# Shaping a minibinder for a Rhodococcus siderophore-interacting protein

The target is a siderophore-interacting protein from Rhodococcus, or possibly one domain of it. The site is mostly helical, with exposed hydrophobic side chains, several arginines and a few loops.

Target sequence: MFGDDVRSAATAARSGDRAGVERLTTLLWPYVVRYCRARLGNGREASRRVGEVAQEALLVVARDVSSLASHEFPVREVYRRIAGTVNRARADAEFGIVDAPREVSLLLQRLHPVAREIMLLRVIDGLSVHDTAGVVGVPVGRVLVVQHEALRDLRGATV

Starting minibinder, 64 residues: SDDDEDDEYEKQMQTFLTTLAKSNVSKEEMEKIFRKFFKKYFKDEDDEDIDLAVFIVLKVFFGL

In silico complex, binder last:
Amino acid sequence: MFGDDVRSAATAARSGDRAGVERLTTLLWPYVVRYCRARLGNGREASRRVGEVAQEALLVVARDVSSLASHEFPVREVYRRIAGTVNRARADAEFGIVDAPREVSLLLQRLHPVAREIMLLRVIDGLSVHDTAGVVGVPVGRVLVVQHEALRDLRGATV
Amino acid sequence: SDDDEDDEYEKQMQTFLTTLAKSNVSKEEMEKIFRKFFKKYFKDEDDEDIDLAVFIVLKVFFGL
């Protein structure tokens, strides 16, 4: 399970072992990139910016691996740190820059923030319902209901 | 169990994104792969909602 893998890698990194830090960043990299790409876009210019923000986000996560290793919900904490980095990057640049995947960005903007995050985590990052519930801080059943309602709402809007 | 199926969703999604990024599979074949995938795990969603999930994934990861 991804959460168990994150805790294990963070524990190894906590001992000051450079190989442990490398293992943690290797584990997290595809998830961080997917999250950043969804938030920032997939055009040519966006791809370079996605890489830069993803690298920054990993540094932010790695800055305090001890708190991550002991955290009750390590996946939730990883995504809080990643989202914070992306939010700062977006505040420095207007959303909807030419290279953003505009169709997806416009769709997700129509959702309430919790629904947007659930859709991002479930459909784009491919997290399980259980991990998504932990990240967002809602019951598993609520994730499923919100996901269903979000898809239905977005489908109606794209007509 | 539901927990095991939920863990399989995570693993298969990662597998498909990794595998298809390296392949030369057509848009139509990608649509079929992800449609079958989302139908298996999004059991309460109808075909139109499944198609929307497929649209999102293809746009985000493959620019399609």

Every structure and binding effect here is inferred by computation, and none has been observed. Each mutant is compared with the parent, the best design up to that point.

The binder's first helix lies along the target's Gly126–His130 stretch. Its third helix covers the target's Val104, Val123, Ile124 and Leu151, and nearby binder acids pair with the target's Arg155.

## The first helix and its neighbours

Consider binder aspartate in place of Glu10, arginine in place of Gln14 and leucine in place of Phe38: is the predicted effect on affinity enhancing, neutral or detrimental? Strongly detrimental, with no reliable docking. In the parent, Glu10 hydrogen-bonds to the target's Ser128 and Gln14 to its Arg34, while Phe38 grazes its Val123. Aspartate may fall short, and arginine may repel Arg34.

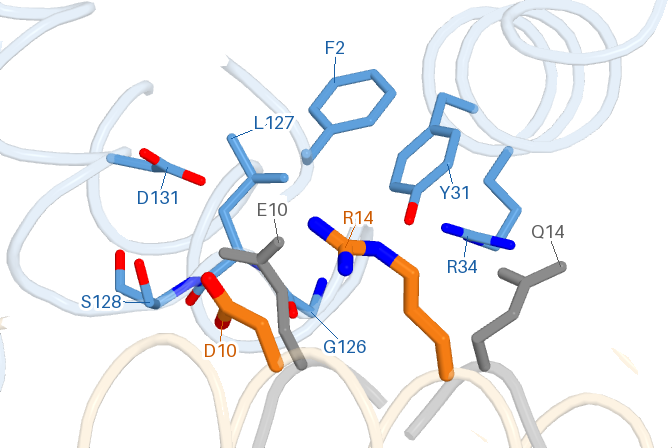
Asp10 and Arg14 overlaid on the parent's pose near target Arg34 and Ser128, with old side chains gray, new ones orange and target residues blue. Only one of the repeated predictions is pictured each time, with dashes for its possible hydrogen bonds; only those that persist from model to model count as bonds in the text.

Would a mutant with asparagine in place of Gln14, methionine in place of Ala53 and tyrosine in place of Lys59 beat the parent? Most likely, yes. Asn14 keeps the bond to the target's Arg34 and adds contact with its Tyr31. Met53 rests on target Val123 and Leu151, where alanine hardly reached. Tyr59 gives up a salt bridge to target Glu103 but lies against it and Val104, and its backbone bonds to target Asn42. Fuller packing may explain the gain, and this mutant becomes the parent.

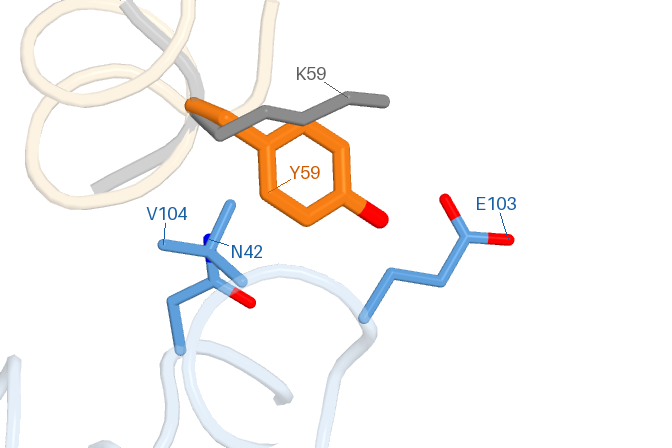
Tyrosine in place of Lys59, beside target Asn42, Glu103 and Val104.

Might glutamate in place of Phe42, aspartate in place of Glu48 and tyrosine in place of Phe61 weaken binding? Yes, much poorer binding is expected. Yet Glu42 forms a salt bridge with target Arg122, Asp48 keeps one with target Arg155, and Tyr61 bonds to the backbone of target Ile124. These may not repay the loss of Phe42's ring and of Asp6's bonds to the target backbone.

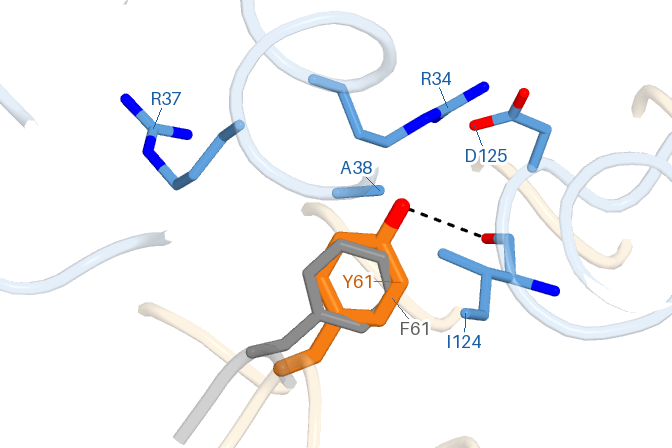
Tyrosine in place of Phe61, near target Arg34, Arg37 and Ile124.

Does asparagine in place of Asp6, with glutamine in place of Tyr59, improve recognition? No, predicted recognition worsens sharply, and no convincing complex emerges. Asp6 bonds to the backbone of target Val129 and His130, where a neutral amide may hold less well. Glutamine also lacks the broad ring that Tyr59 sets against target Val104.

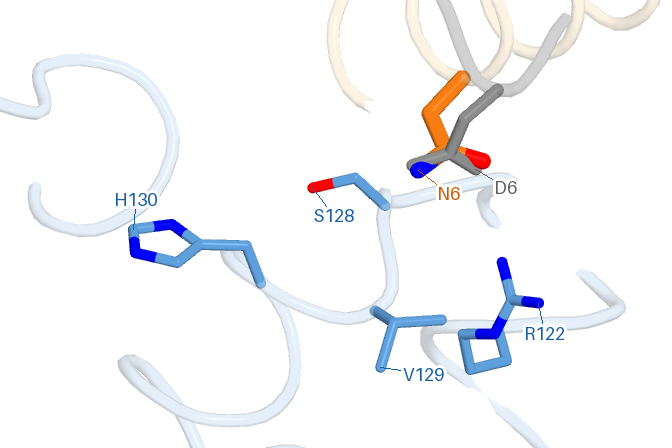
Asparagine in place of Asp6, near target Ser128, Val129 and His130.

How should we classify phenylalanine in place of Glu10 together with glutamate in place of Met13? As strongly detrimental in the prediction, which finds no settled pose. Phenylalanine cannot reproduce Glu10's hydrogen bonds to target Ser128, and glutamate puts a charge where Met13 lies against target Gly126.

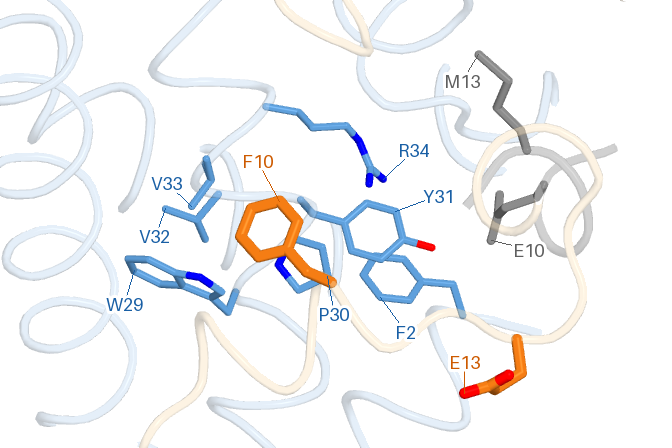
Phe10 and Glu13 overlaid on the parent's pose, near target Phe2, Tyr31 and Arg34.

Suppose we build leucine in place of Tyr9, tyrosine in place of Glu10 and tyrosine in place of Phe42: does it outdo the parent? Probably not; it should fall far short, and its placement is uncertain. Leucine cannot make Tyr9's bond to the backbone of target Arg122. Glu10's grip on target Ser128 and Phe42's fit against target Arg122 and Gln147 are also at stake, so blame is hard to assign.

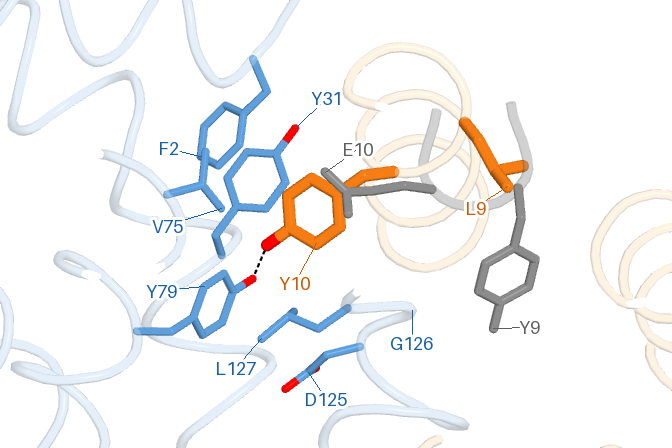
Tyr10 and Leu9 shown with target Tyr31, Gly126 and Leu127.

Should we expect poorer binding from alanine in place of Tyr9 and isoleucine in place of Glu10? Yes, far poorer, again without a trustworthy pose. Neither new side chain can hydrogen-bond, and alanine sheds the ring that covers target Gly126 and Leu127.

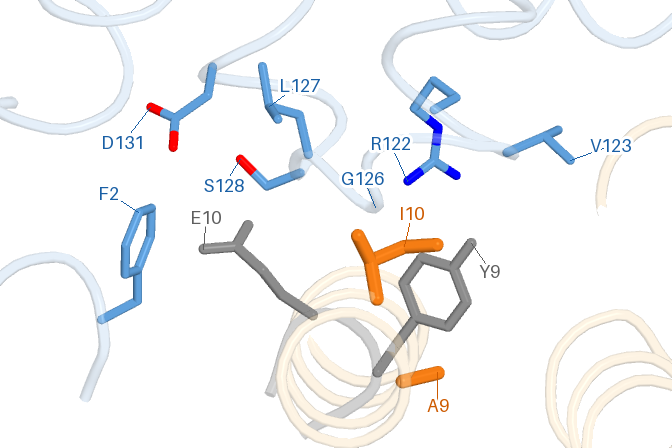
Ile10 and Ala9 shown with target Arg122, Gly126, Leu127 and Ser128.

## The hydrophobic patch and its polar borders

Do methionine in place of Phe55 and leucine in place of Ile56 confer better recognition? Yes, predicted recognition improves, and this is the new parent. The contacts do not explain why. The old residues rest on target Val104 and Ile124, whereas Met55 only brushes target Leu107, and Leu56 target Met119, Ile124 and Leu154. Salt bridges to target Arg152 are lost too.

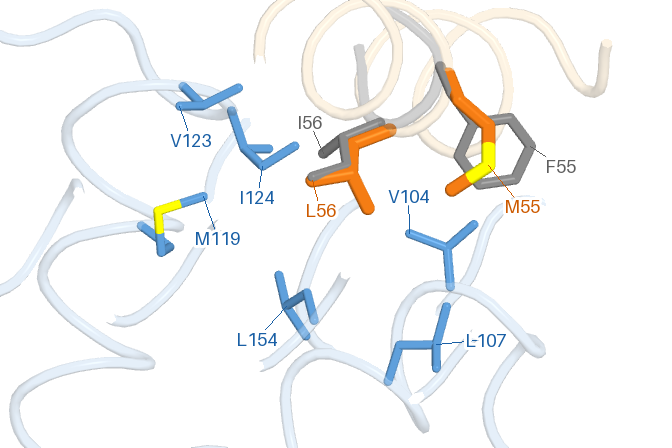
Leu56 and Met55 near target Val104, Leu107 and Ile124.

Is a mutant with glutamine in place of Glu10, isoleucine in place of Leu52 and tyrosine in place of Met53 enhanced, unchanged or impaired? Severely impaired, by prediction. Ile52 keeps leucine's partners, and Tyr53 adds contacts with target Met119 and Gln147. Gln10, however, exchanges target Ser128 for the backbone of target Asp125, and the binder's Asp6 loses hold of target Ser128 and Val129. A loosened first helix may be the cost.

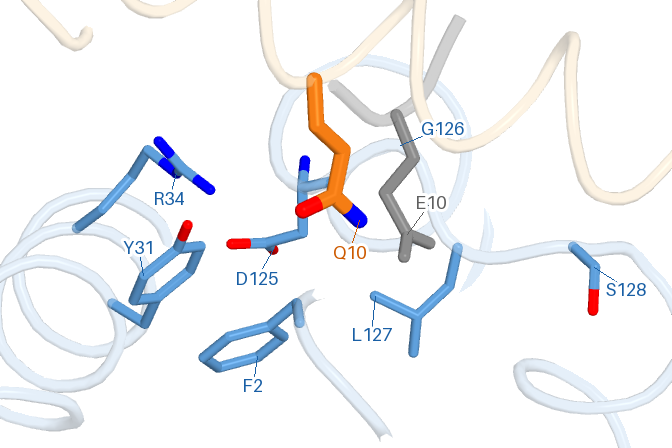
Glutamine in place of Glu10, near target Asp125 and Ser128.

If we make arginine in place of Glu10 and asparagine in place of Phe61, would that surpass the parent? Most likely it would, and both mutations carry forward. Glu10 sits close to the like charge of target Asp131. Arg10 instead forms a salt bridge with the target's Asp5, packs against its Phe2 and Tyr31, and hydrogen-bonds to that tyrosine. Asn61 retains only target Arg34 among phenylalanine's partners, so arginine is the likelier contributor, though it is not tested alone.

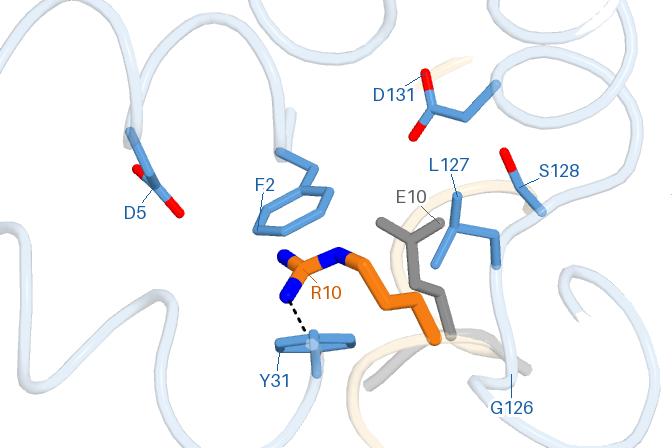
Arginine in place of Glu10, with target Phe2, Asp5, Tyr31 and Asp131.

Might tyrosine in place of Glu48 and threonine in place of Leu56 bind more poorly? No, binding should be similar, and the parent stays. Tyr48 loses the salt bridge to target Arg155 but still lies against it and bonds to target Thr158. Thr56, like leucine, touches the hydrophobic patch lightly. That salt bridge appears dispensable in this combination.

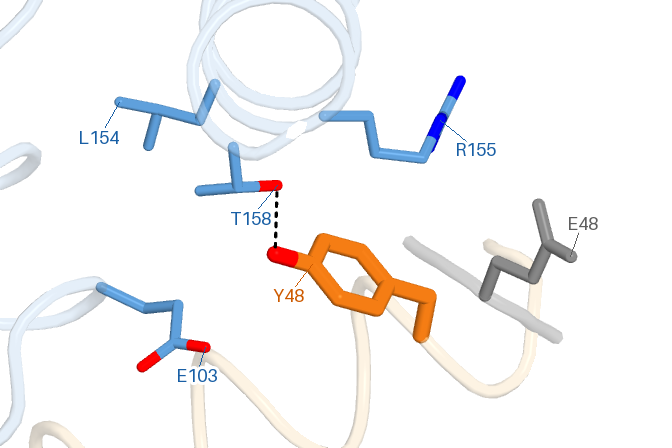
Tyrosine in place of Glu48, near target Arg155 and Thr158.

Is recognition improved by tryptophan in place of Arg10, tyrosine in place of Glu48 and glycine in place of Met53? No, it is predicted to be much worse, with no dependable binding mode. Tyr48 was just tolerated, so suspicion falls on the others. Tryptophan cannot form a salt bridge with target Asp5, while glycine strips the packing from target Val123 and Leu151 and may weaken the binder's helix.

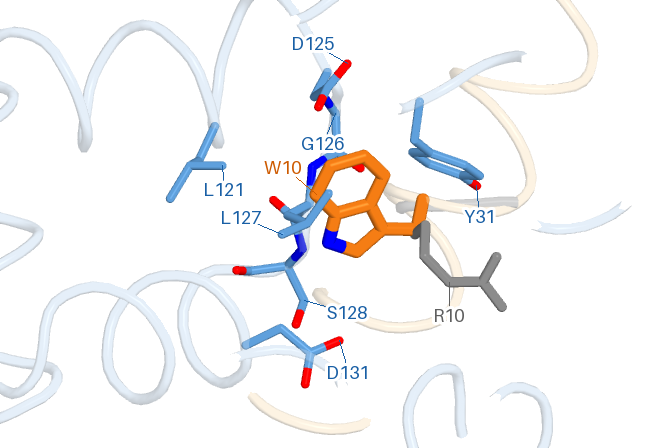
Trp10 overlaid on the parent's pose, near target Tyr31, Asp125 and Gly126.

## Around the Gly126 loop and Arg34

Where does asparagine in place of Asp6, with leucine in place of Tyr9, fall: enhancing, neutral or detrimental? Detrimental, according to the prediction. Asn6 rests on target Ser128 just as aspartate does. Leu9 has no lasting contact, whereas Tyr9 covers target Gly126 and Leu127 and bonds to the backbone of target Arg122. That points toward the missing tyrosine.

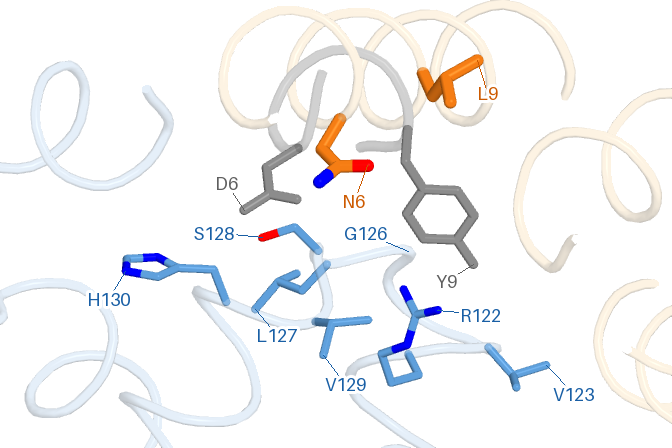
Leu9 and Asn6 near target Arg122, Gly126 and Ser128.

Would phenylalanine in place of Asn14 and glutamine in place of Asp46 give a stronger binder? Probably not; it should trail by a wide margin. Phe14 finds no stable partner where asparagine engages target Tyr31 and Arg34. Gln46 merely grazes target Arg155, losing the salt bridge. Both mutations remove polar contacts that they do not replace.

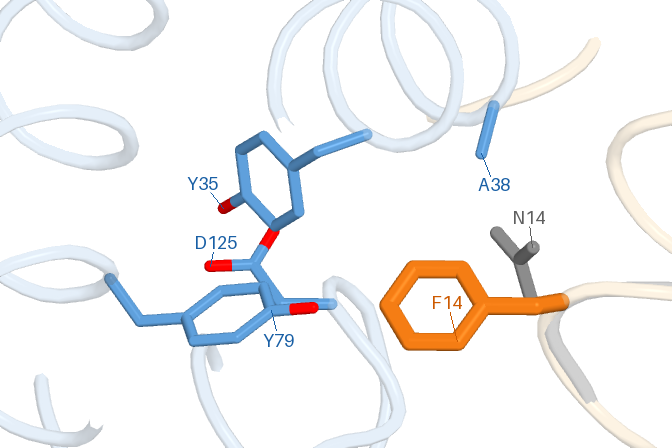
Phenylalanine in place of Asn14, with the parent overlaid on the new pose, near target Tyr35, Ala38 and Asp125.

Is weaker binding likely with serine in place of Asp6, isoleucine in place of Leu52 and phenylalanine in place of Val57? No, it should bind better, and it takes over as parent. Ser6 adds hydrogen bonds to the backbone of target Gly126 and Ser128, and the binder's Asp2 now engages target Ser128 and Val129. Ile52 still meets target Leu151 and Leu154, and Phe57, like valine, only skims target Val123 and Ile124. The gain plausibly comes from a reseated first helix.

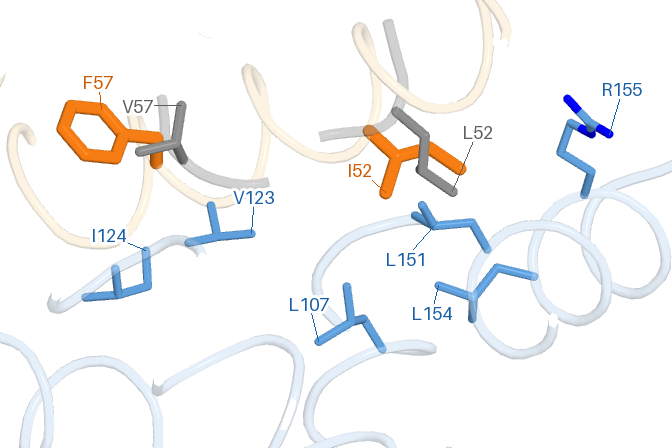
Ile52 and Phe57 near target Val123, Ile124, Leu151 and Leu154.

Does glutamate in place of Arg10, with isoleucine in place of Val60, sharpen recognition? No, modelled recognition falls steeply. Glu10 gains a salt bridge to target Arg34 but lacks arginine's contacts with target Phe2, Asp125 and Gly126, and the binder's Asp2 loses its bonds to the target backbone. Ile60 keeps target Ala38 and Ile124 but loses Val60's backbone bonds to target Arg37 and Asn42. A new salt bridge seems insufficient compensation.

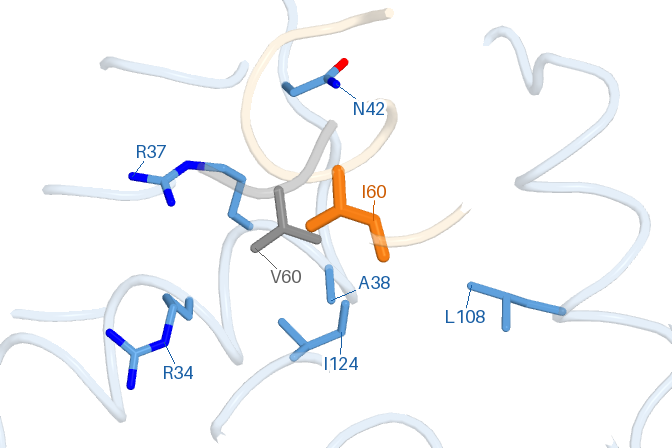
Isoleucine in place of Val60, near target Arg37, Ala38, Asn42 and Ile124.

What is the effect on affinity of aspartate in place of Ser6, leucine in place of Tyr9 and lysine in place of Tyr59? It is computed to be highly detrimental, and the binder shifts. Asp6 lacks serine's bonds to the target loop, and Leu9 again finds no steady partner. Lys59 restores the salt bridge to target Glu103, but by now Tyr59 nestles among target Gly41, Asn42, Ile97, Ala100, Val104 and Leu108. Both ends of the interface appear to suffer.

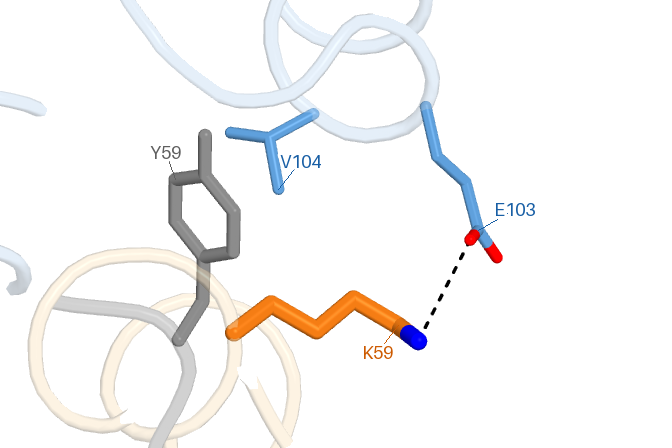
Lysine in place of Tyr59, with the parent overlaid on the new pose, beside target Glu103 and Val104.

Could asparagine in place of Asp3, tyrosine in place of Phe38 and serine in place of Asn61 overtake the parent? Probably not; it is expected to lag far behind. Asn3 removes a like charge near target Asp131 and bonds to target Ser128, while Tyr38 bonds to the backbone of target Val123. But the binder's Tyr9 and Phe42 lose their packing on that valine, and Ser61 scarcely reaches target Arg34. Lost packing may outweigh the added bonds.

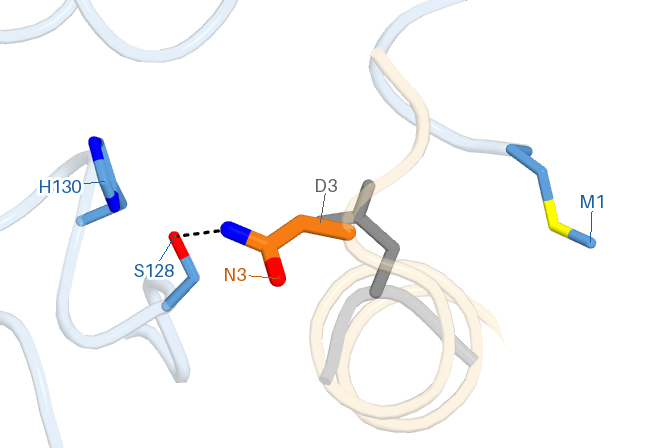
Asparagine in place of Asp3, near target Met1, Ser128 and His130.

Might phenylalanine in place of Tyr9 and lysine in place of Leu56 reduce binding? Yes, a large loss is expected, with no credible pose. Phenylalanine lacks the hydroxyl for Tyr9's bond, now to the backbone of target Val123. Lysine brings a charge where Leu56 now sits among target Val104, Leu107, Leu108, Leu120 and Ile124. Either could be responsible.

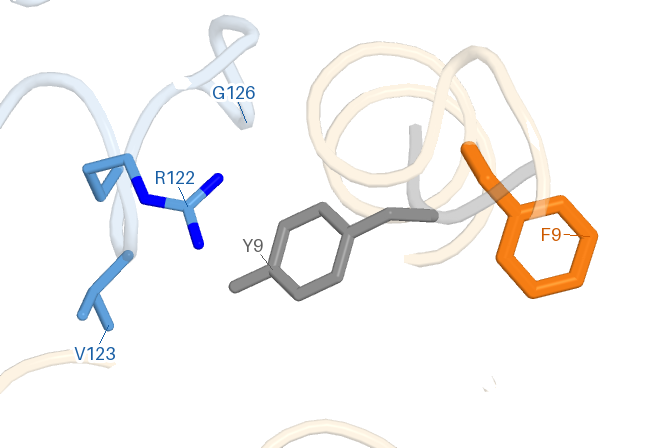
Phe9 overlaid on the parent's pose, near target Arg122, Val123 and Gly126.

## The whole interface

The best design is the mutant that introduced Ser6, Ile52 and Phe57. It also inherits Arg10, Asn14, Met53, Met55, Leu56, Tyr59 and Asn61. Its interface is confidently modelled, and it is predicted to bind far better than the starting design.

Its sequence: SDDDESDEYRKQMNTFLTTLAKSNVSKEEMEKIFRKFFKKYFKDEDDEDIDIMVMLFLYVNFGL

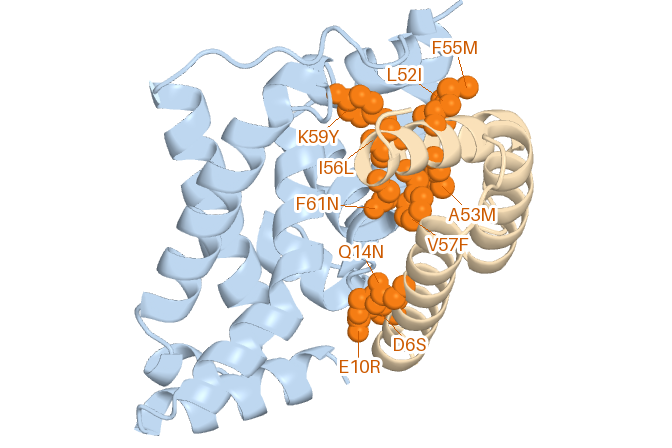
The final complex, with the target pale blue, the binder pale orange and side chains that differ from the start as orange spheres.

So what does this target want? Because the mutations came in groups, each preference is an inference. On the binder's first helix, the predictions favor side chains that hydrogen-bond to the target's Val123–His130 backbone: aspartate at 2, a small serine at 6, tyrosine at 9 and a long, positive arginine at 10. A short amide at 14 suits the target's Tyr31.

On the third helix, they favor aliphatic side chains at 52, 53, 56 and 60 against the target's hydrophobic patch, and tyrosine at 59 between its Asn42 and Val104. They also favor keeping the binder's Phe38 and Phe42 on target Val123, and its Asp46 and Asp49 beside target Arg155. Binder position 48 seems more forgiving.

The predictions discourage replacing Tyr9, putting aromatic or acidic residues at 10, and introducing charge at 42 or 56. They also warn against gaining a salt bridge or hydrogen bond at the expense of established packing.